Engineer: The target is the urease accessory protein UreE from Bacteroidota, possibly a single domain. The site combines strands, nearby loops and a helix, and the minibinder has 67 residues.

Target: MLVKEKIGNLSTIDTGNKTIDWLNLEWYETGKRIMHKRSQSGVEVIMKFLNENQNLTQGDVLYQDSESVIAINIQPCEVLIIRPQNMYQMACICYEIGNKHLPLFYEDEEVLVAYDAPLFRLIASSGYQVEKGERKLISPLKTTVAAHGHSGNGETLFSKIMRLTNPQE

Starting binder: DELRIVELFMKDLEELVARFSEAARLYAKQNGGLSKDVEAEVRSDFRQFEDDYRSNKARREYLLRLQ

Folding the sequences together gives this model.
Amino acid sequence: MLVKEKIGNLSTIDTGNKTIDWLNLEWYETGKRIMHKRSQSGVEVIMKFLNENQNLTQGDVLYQDSESVIAINIQPCEVLIIRPQNMYQMACICYEIGNKHLPLFYEDEEVLVAYDAPLFRLIASSGYQVEKGERKLISPLKTTVAAHGHSGNGETLFSKIMRLTNPQE
Amino acid sequence: DELRIVELFMKDLEELVARFSEAARLYAKQNGGLSKDVEAEVRSDFRQFEDDYRSNKARREYLLRLQ
Repeated sequence: MLVKEKIGNLSTIDTGNKTIDWLNLEWYETGKRIMHKRSQSGVEVIMKFLNENQNLTQGDVLYQDSESVIAINIQPCEVLIIRPQNMYQMACICYEIGNKHLPLFYEDEEVLVAYDAPLFRLIASSGYQVEKGERKLISPLKTTVAAHGHSGNGETLFSKIMRLTNPQE
Repeated sequence: DELRIVELFMKDLEELVARFSEAARLYAKQNGGLSKDVEAEVRSDFRQFEDDYRSNKARREYLLRLQ
């Protein structure tokens, strides 16, 4: 099965009584443009997001027919759970992690980042309330600074470049 | 089977890298080179492709030893 774009999300699509066939992804795979995966029911899914990056998230639907849907299930992973005690701590930790160019997530007043033992020691030694845990990394911290020419819904640089050699499909 | 999926992914990634490399060259030619910011983004894309390829190559080698 070839998928060139997502259809929508389980939160917005009426699937009625259809069976959900989950496709498991790691959190770091959600931005990839090419993926070959097998769904829980055994369907081979070939994802080629060459024109526009889909930035998959929990519950995104890749395929739907009369009986079933194939939807994304983000796997839990080891994380650092940071609980800033005030706004100053929140600002400082987001700034420090951002300077390291690490993906940063935010849920329920918790700052989440993928587990890394050196990072854990650094954050703990800096006096933050931090612990190791397991979470789904789904809600990236929103940034207002867009990558070069990609603010909002504009065409990405990757798509502009690929059109120069991309045959019509 | 996992070996087949890994090999198909590596083949598709090789094709993507070749197409993106040629497209990036044409883009640079049409625009008189790449700005610092565009170059950084292009290099980031290539780094991601290389990391994915290397990871799957190691996985393929492991799976072949199991056979």

Analyst: All structures and binding outcomes here are computed predictions, with nothing measured experimentally. Each variant is compared with the template, the best design so far.

Engineer: What is the impact of I5D on binding strength?

Analyst: Predicted strength increases greatly. In the binder's first helix, I5 rests against target H36, whereas D5 forms a salt bridge with target R38. That attraction seemingly outweighs repulsion from the target's nearby E44. This variant becomes the template.

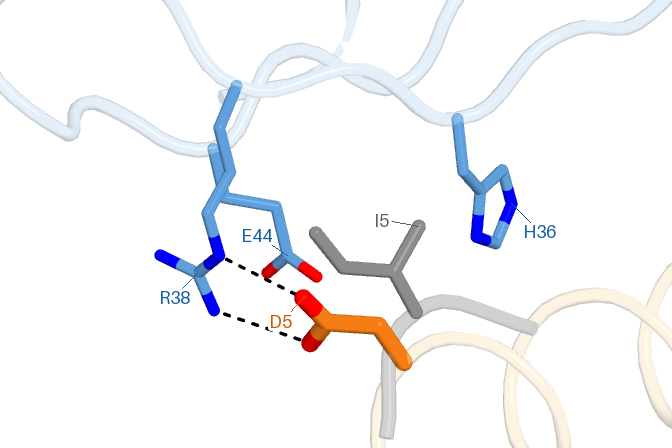
I5D beside target H36, R38 and E44, with the old side chain gray, the new one orange and target residues blue. Each close-up shows one of several predicted models, with close polar atoms joined by dashes; the text goes by what most predictions agree on, which may be fewer bonds.

Engineer: Does A23M gain or lose affinity?

Analyst: It loses a great deal of predicted affinity. A23, in the first helix, sits against target I161 and T165, and the variant has no reliable placement. Methionine is probably too bulky where the helices meet.

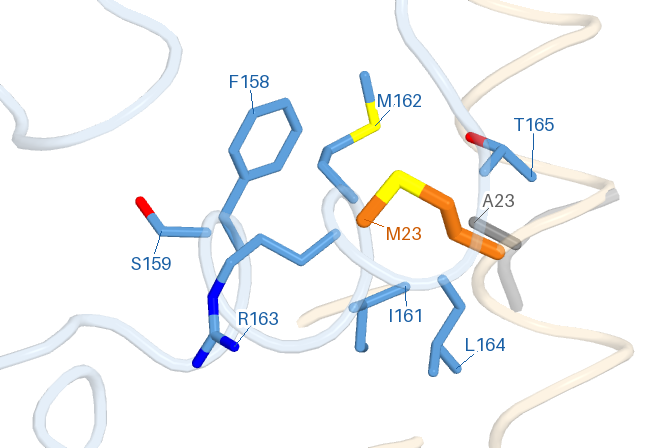
A23M overlaid on the template's pose, near target I161, M162, L164 and T165.

Engineer: Might L16V/Q30Y bind more poorly?

Analyst: Yes, much poorer binding is expected. On the first helix, L16 contacts target I34 and L50, and Q30 contacts target L164. The variant's position is uncertain. Valine may fall short or tyrosine may crowd, but neither swap is tested alone.

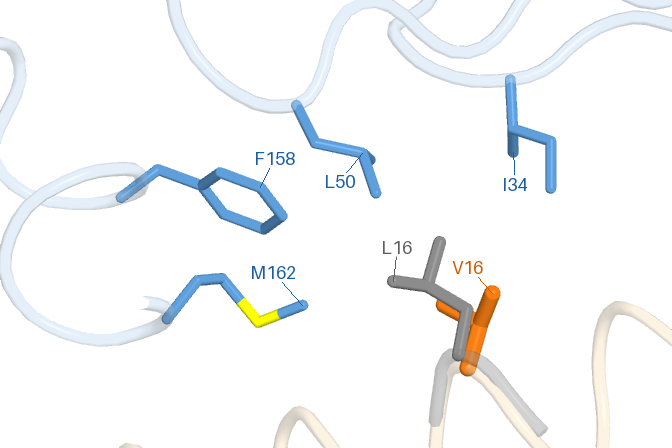
L16V overlaid on the template's pose, near target I34, L50, F158 and M162.

Engineer: True or false: F9I would boost affinity.

Analyst: False; modelled affinity drops sharply. F9, in the first helix, spans target strand residues I34, M35 and H36, while I9 reaches only H36. The smaller, branched side chain apparently covers too little, despite new packing elsewhere.

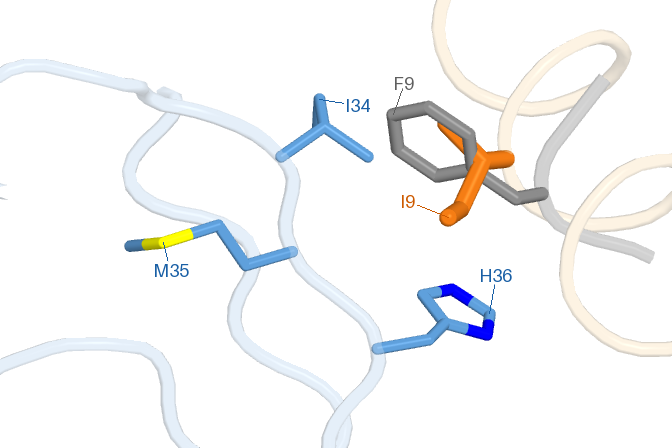
F9I beside target I34, M35 and H36.

Engineer: Does E15A/Y27M bind more tightly or more loosely?

Analyst: Far more loosely, by prediction, with no dependable bound arrangement. In the first helix, E15 has no lasting target contact, while Y27 covers target K160, I161 and L164. Losing that ring is the likelier cause, though the swaps are not separated.

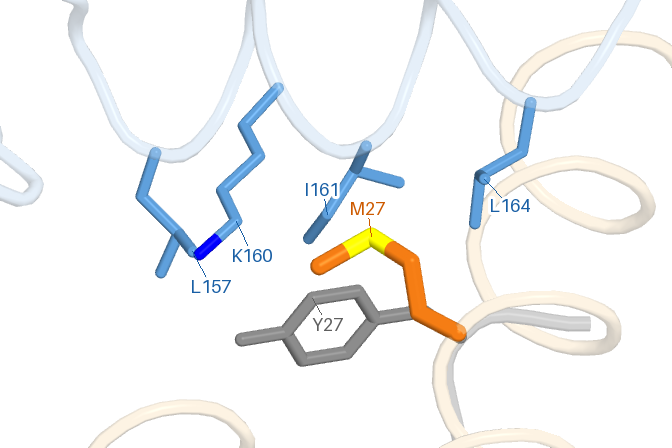
Y27M overlaid on the template's pose, near target L157, K160, I161 and L164.

Engineer: Does F9Y undermine what the template does well?

Analyst: Yes, it badly undermines predicted binding, and the binder no longer docks convincingly. Tyrosine adds only a hydroxyl, which suggests the ring's seat on target I34, M35 and H36 cannot accommodate that extension.

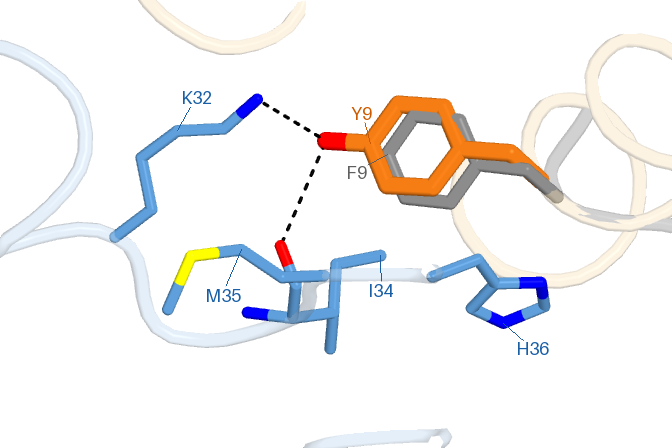
F9Y beside target K32, I34, M35 and H36.

Engineer: How does F9E/V38E affect binding strength?

Analyst: Computed strength increases. E9 keeps the contacts with target I34, M35 and H36, adding a hydrogen bond to the H36 backbone and a salt bridge with target K32, which loses its bridge to binder D52. In the second helix, E38 lies against target L157 as V38 does. The new polar bonds plausibly help, but neither swap can be credited alone. Both enter the template.

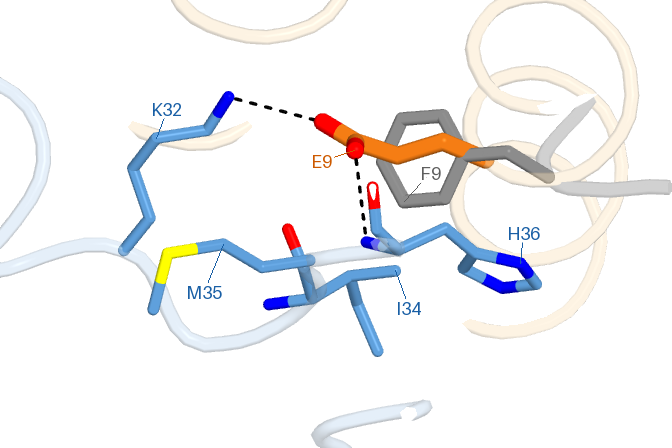
F9E beside target K32, I34, M35 and H36.

Engineer: Is affinity gained or lost with E9R?

Analyst: Much of the expected affinity is lost, and the variant cannot be placed with confidence. Arginine probably replaces the attraction between binder E9 and target K32 with repulsion, and may forfeit the backbone hydrogen bond too.

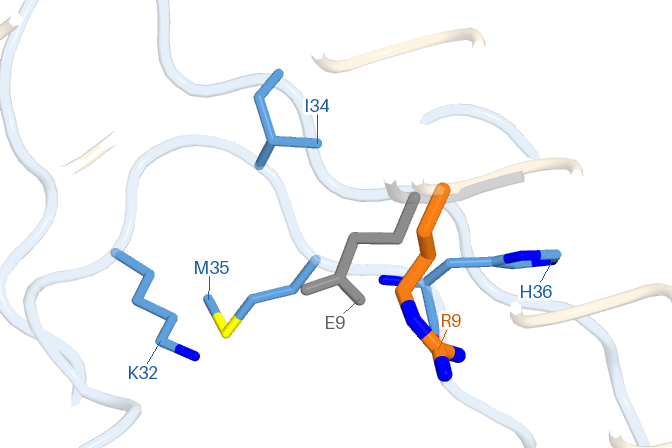
E9R beside target K32, I34, M35 and H36.

Engineer: Should E22L be expected to bind more poorly?

Analyst: No; predicted binding is similar. At this first-helix position, glutamate and leucine both lean on target T165, so the charge seems unimportant. The template stays.

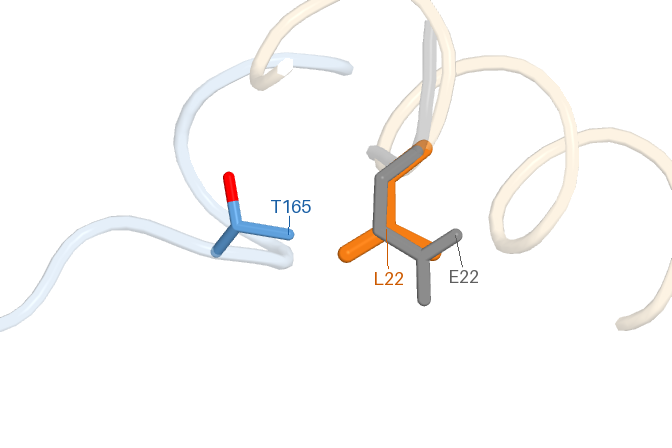
E22L beside target T165.

Engineer: True or false: E41D would raise affinity.

Analyst: False; computed affinity stays level. E41, in the second helix, rests on target L157, while the shorter D41 only grazes target H148, G149 and L157. That packing appears to contribute little, and the template keeps E41.

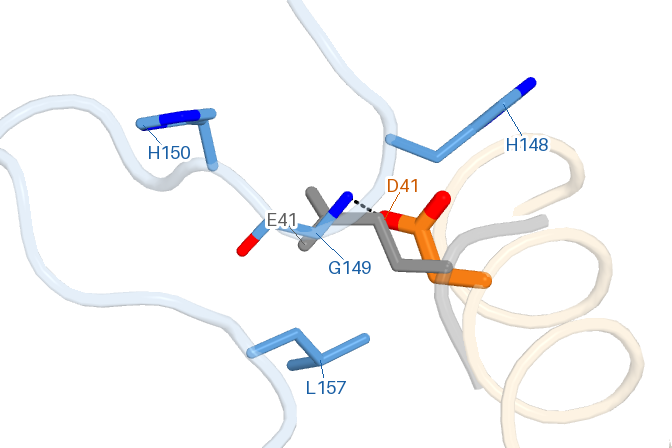
E41D beside target H148, G149, H150 and L157.

Engineer: Does E22G make binding tighter or looser?

Analyst: Neither; it is predicted to bind about as well. Glycine gives up the contact with target T165. Elsewhere, binder A24 meets target I161, and binder R4 pairs with target E44 while nearing the like-charged R38. The side chain at 22 looks dispensable, but the swap is not carried forward.

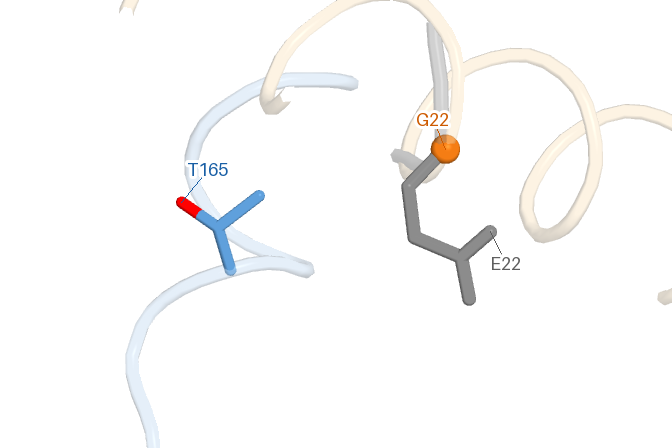
E22G beside target T165.

Engineer: Does A23G undermine the template?

Analyst: No, it builds on it, with better modelled binding. A23 sits against target I161 and T165, whereas G23 only brushes them and L164. However, binder R19 gains packing and a backbone hydrogen bond with target T165, and binder A24 reaches target I161. Removing the methyl group may let the helices settle closer. This is the new template.

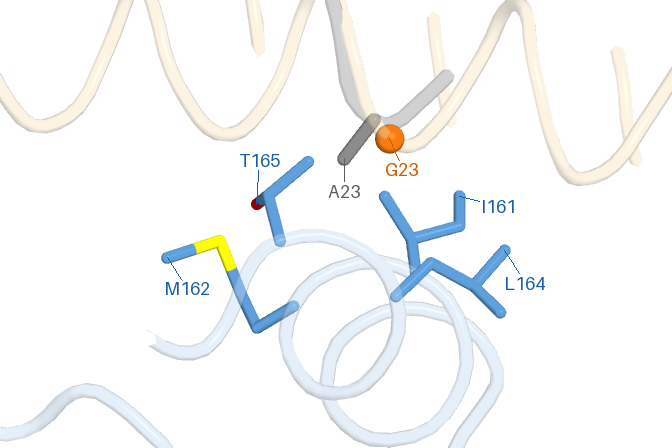
A23G beside target I161, M162, L164 and T165.

Engineer: What does D12H do to binding strength?

Analyst: Predicted strength decreases. D12, in the first helix, has a hydrogen bond to target H36 and a salt bridge with target K48. Histidine keeps the hydrogen bond and touches both residues but loses the bridge, so the negative charge seems to matter.

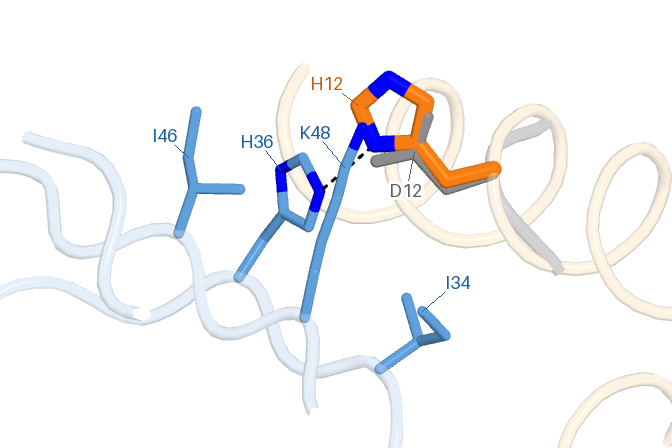
D12H beside target I34, H36, I46 and K48.

Engineer: Does D12W/D52V gain or lose affinity?

Analyst: It loses modelled affinity heavily. W12 lies against target I34, K48 and L50 without the aspartate's polar bonds, and position 52, in the second helix, moves from target K32 to I34. Binder D5 also loses its bridge to target R38, and binder E9 switches from target K32 to K48. The pair apparently unsettles the whole charged network, though each swap's share is unknown.

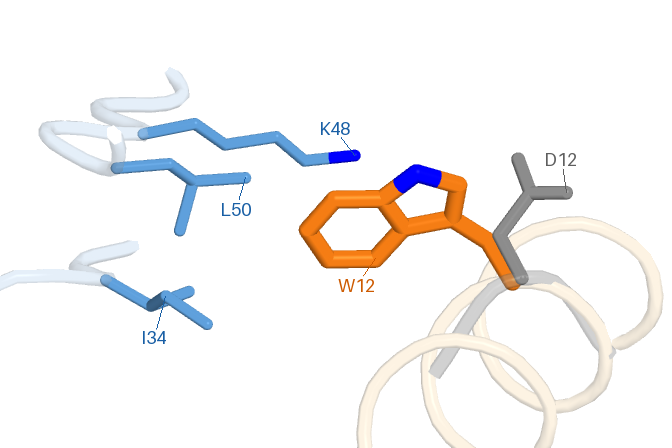
D12W near target I34, K48 and L50, with the template overlaid on the variant's pose.

Engineer: Might E41D bind more poorly now that the template carries G23?

Analyst: No; similar binding is expected. D41 again trades packing on target L157 for glancing contact, here with H148 and L157. Binder R19 also loses a hydrogen bond to target T165 and its contact with target P167, at no evident cost. The template is unchanged.

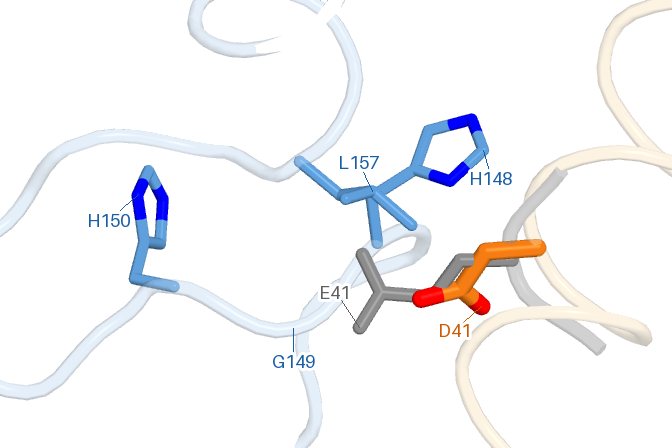
E41D beside target H148, G149, H150 and L157.

Engineer: True or false: R19F/F20M would boost affinity.

Analyst: False; predicted affinity goes down. In the first helix, R19 donates hydrogen bonds to the backbone of target M162 and T165, which a phenylalanine ring cannot do, although F19 nestles against that helix. F20 covers target F158, I161 and M162, while M20 misses M162. Either loss could be responsible.

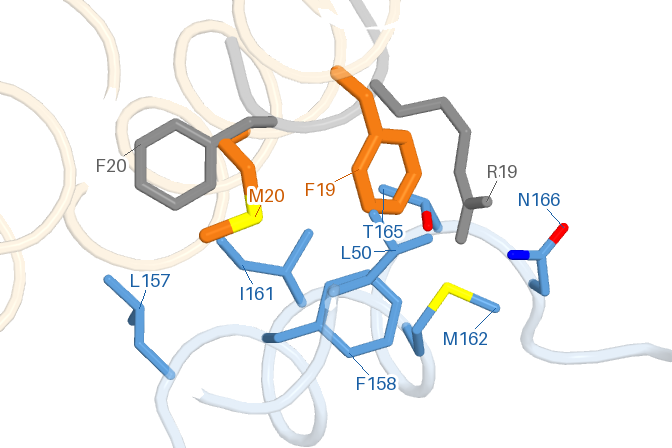
R19F/F20M beside target F158, I161, M162 and T165.

Engineer: Does L8Q bind more tightly or more loosely?

Analyst: Neither; computed binding is about the same. L8, in the first helix, only skims target H36. Q8 makes fuller contact there, while binder R19 loses touch with target P167. The template retains L8.

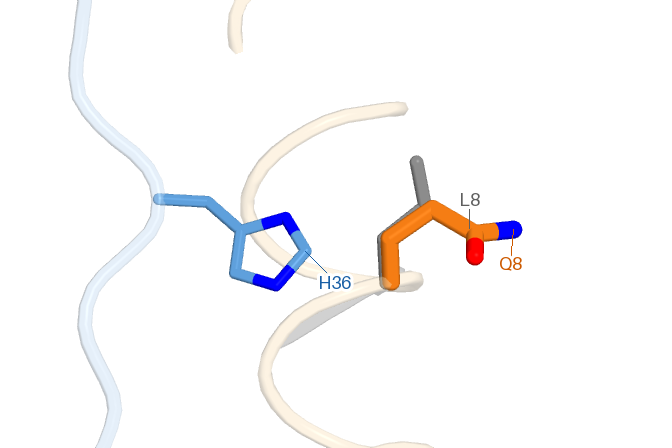
L8Q beside target H36.

Engineer: Does G23Y/L26I undermine what the template does well?

Analyst: Yes, it weakens predicted binding. Y23 covers target I161, L164 and T165, but binder R19 loses backbone hydrogen bonds with target M162 and T165. A turn further along, I26 hardly reaches target L164, where L26 sits snugly. Tyrosine may prop the helices apart, though isoleucine could share the blame.

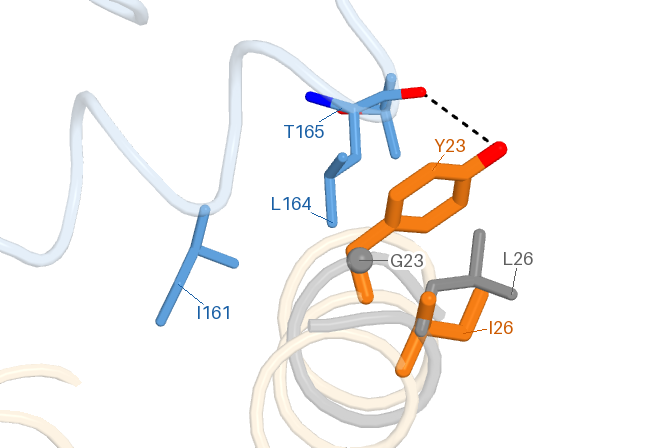
G23Y/L26I beside target I161, L164 and T165.

Engineer: Which design is best overall?

Analyst: The one carrying I5D/F9E/A23G/V38E. It is predicted to bind far better than the starting binder, with a confidently modelled interface.

Final binder: DELRDVELEMKDLEELVARFSEGARLYAKQNGGLSKDEEAEVRSDFRQFEDDYRSNKARREYLLRLQ

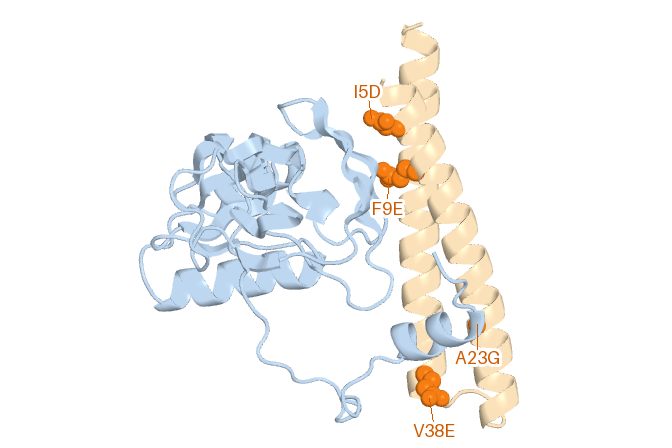
The whole final complex, with the target pale blue, the binder pale orange and side chains that differ from the start as orange spheres.

Engineer: What does this target want from a binder?

Analyst: Along the target's strands and adjoining loop, the predictions favor acidic side chains: binder D5, E9 and D12 pair with target R38, K32 and K48, respectively. Position 9 also needs to lie across target I34, M35 and H36. Glutamate and phenylalanine manage that, while isoleucine, tyrosine and arginine fare badly.

Toward the target's helix, they favor keeping hydrophobic or aromatic L16, F20, L26 and Y27 on the binder, with R19 for backbone hydrogen bonds, although the evidence for these comes from paired swaps. Binder position 23 does best with glycine, while 8, 22 and 41 tolerate the changes tried. The things to avoid are bulk at 23, a positive charge at 9 and losing the acid at 12.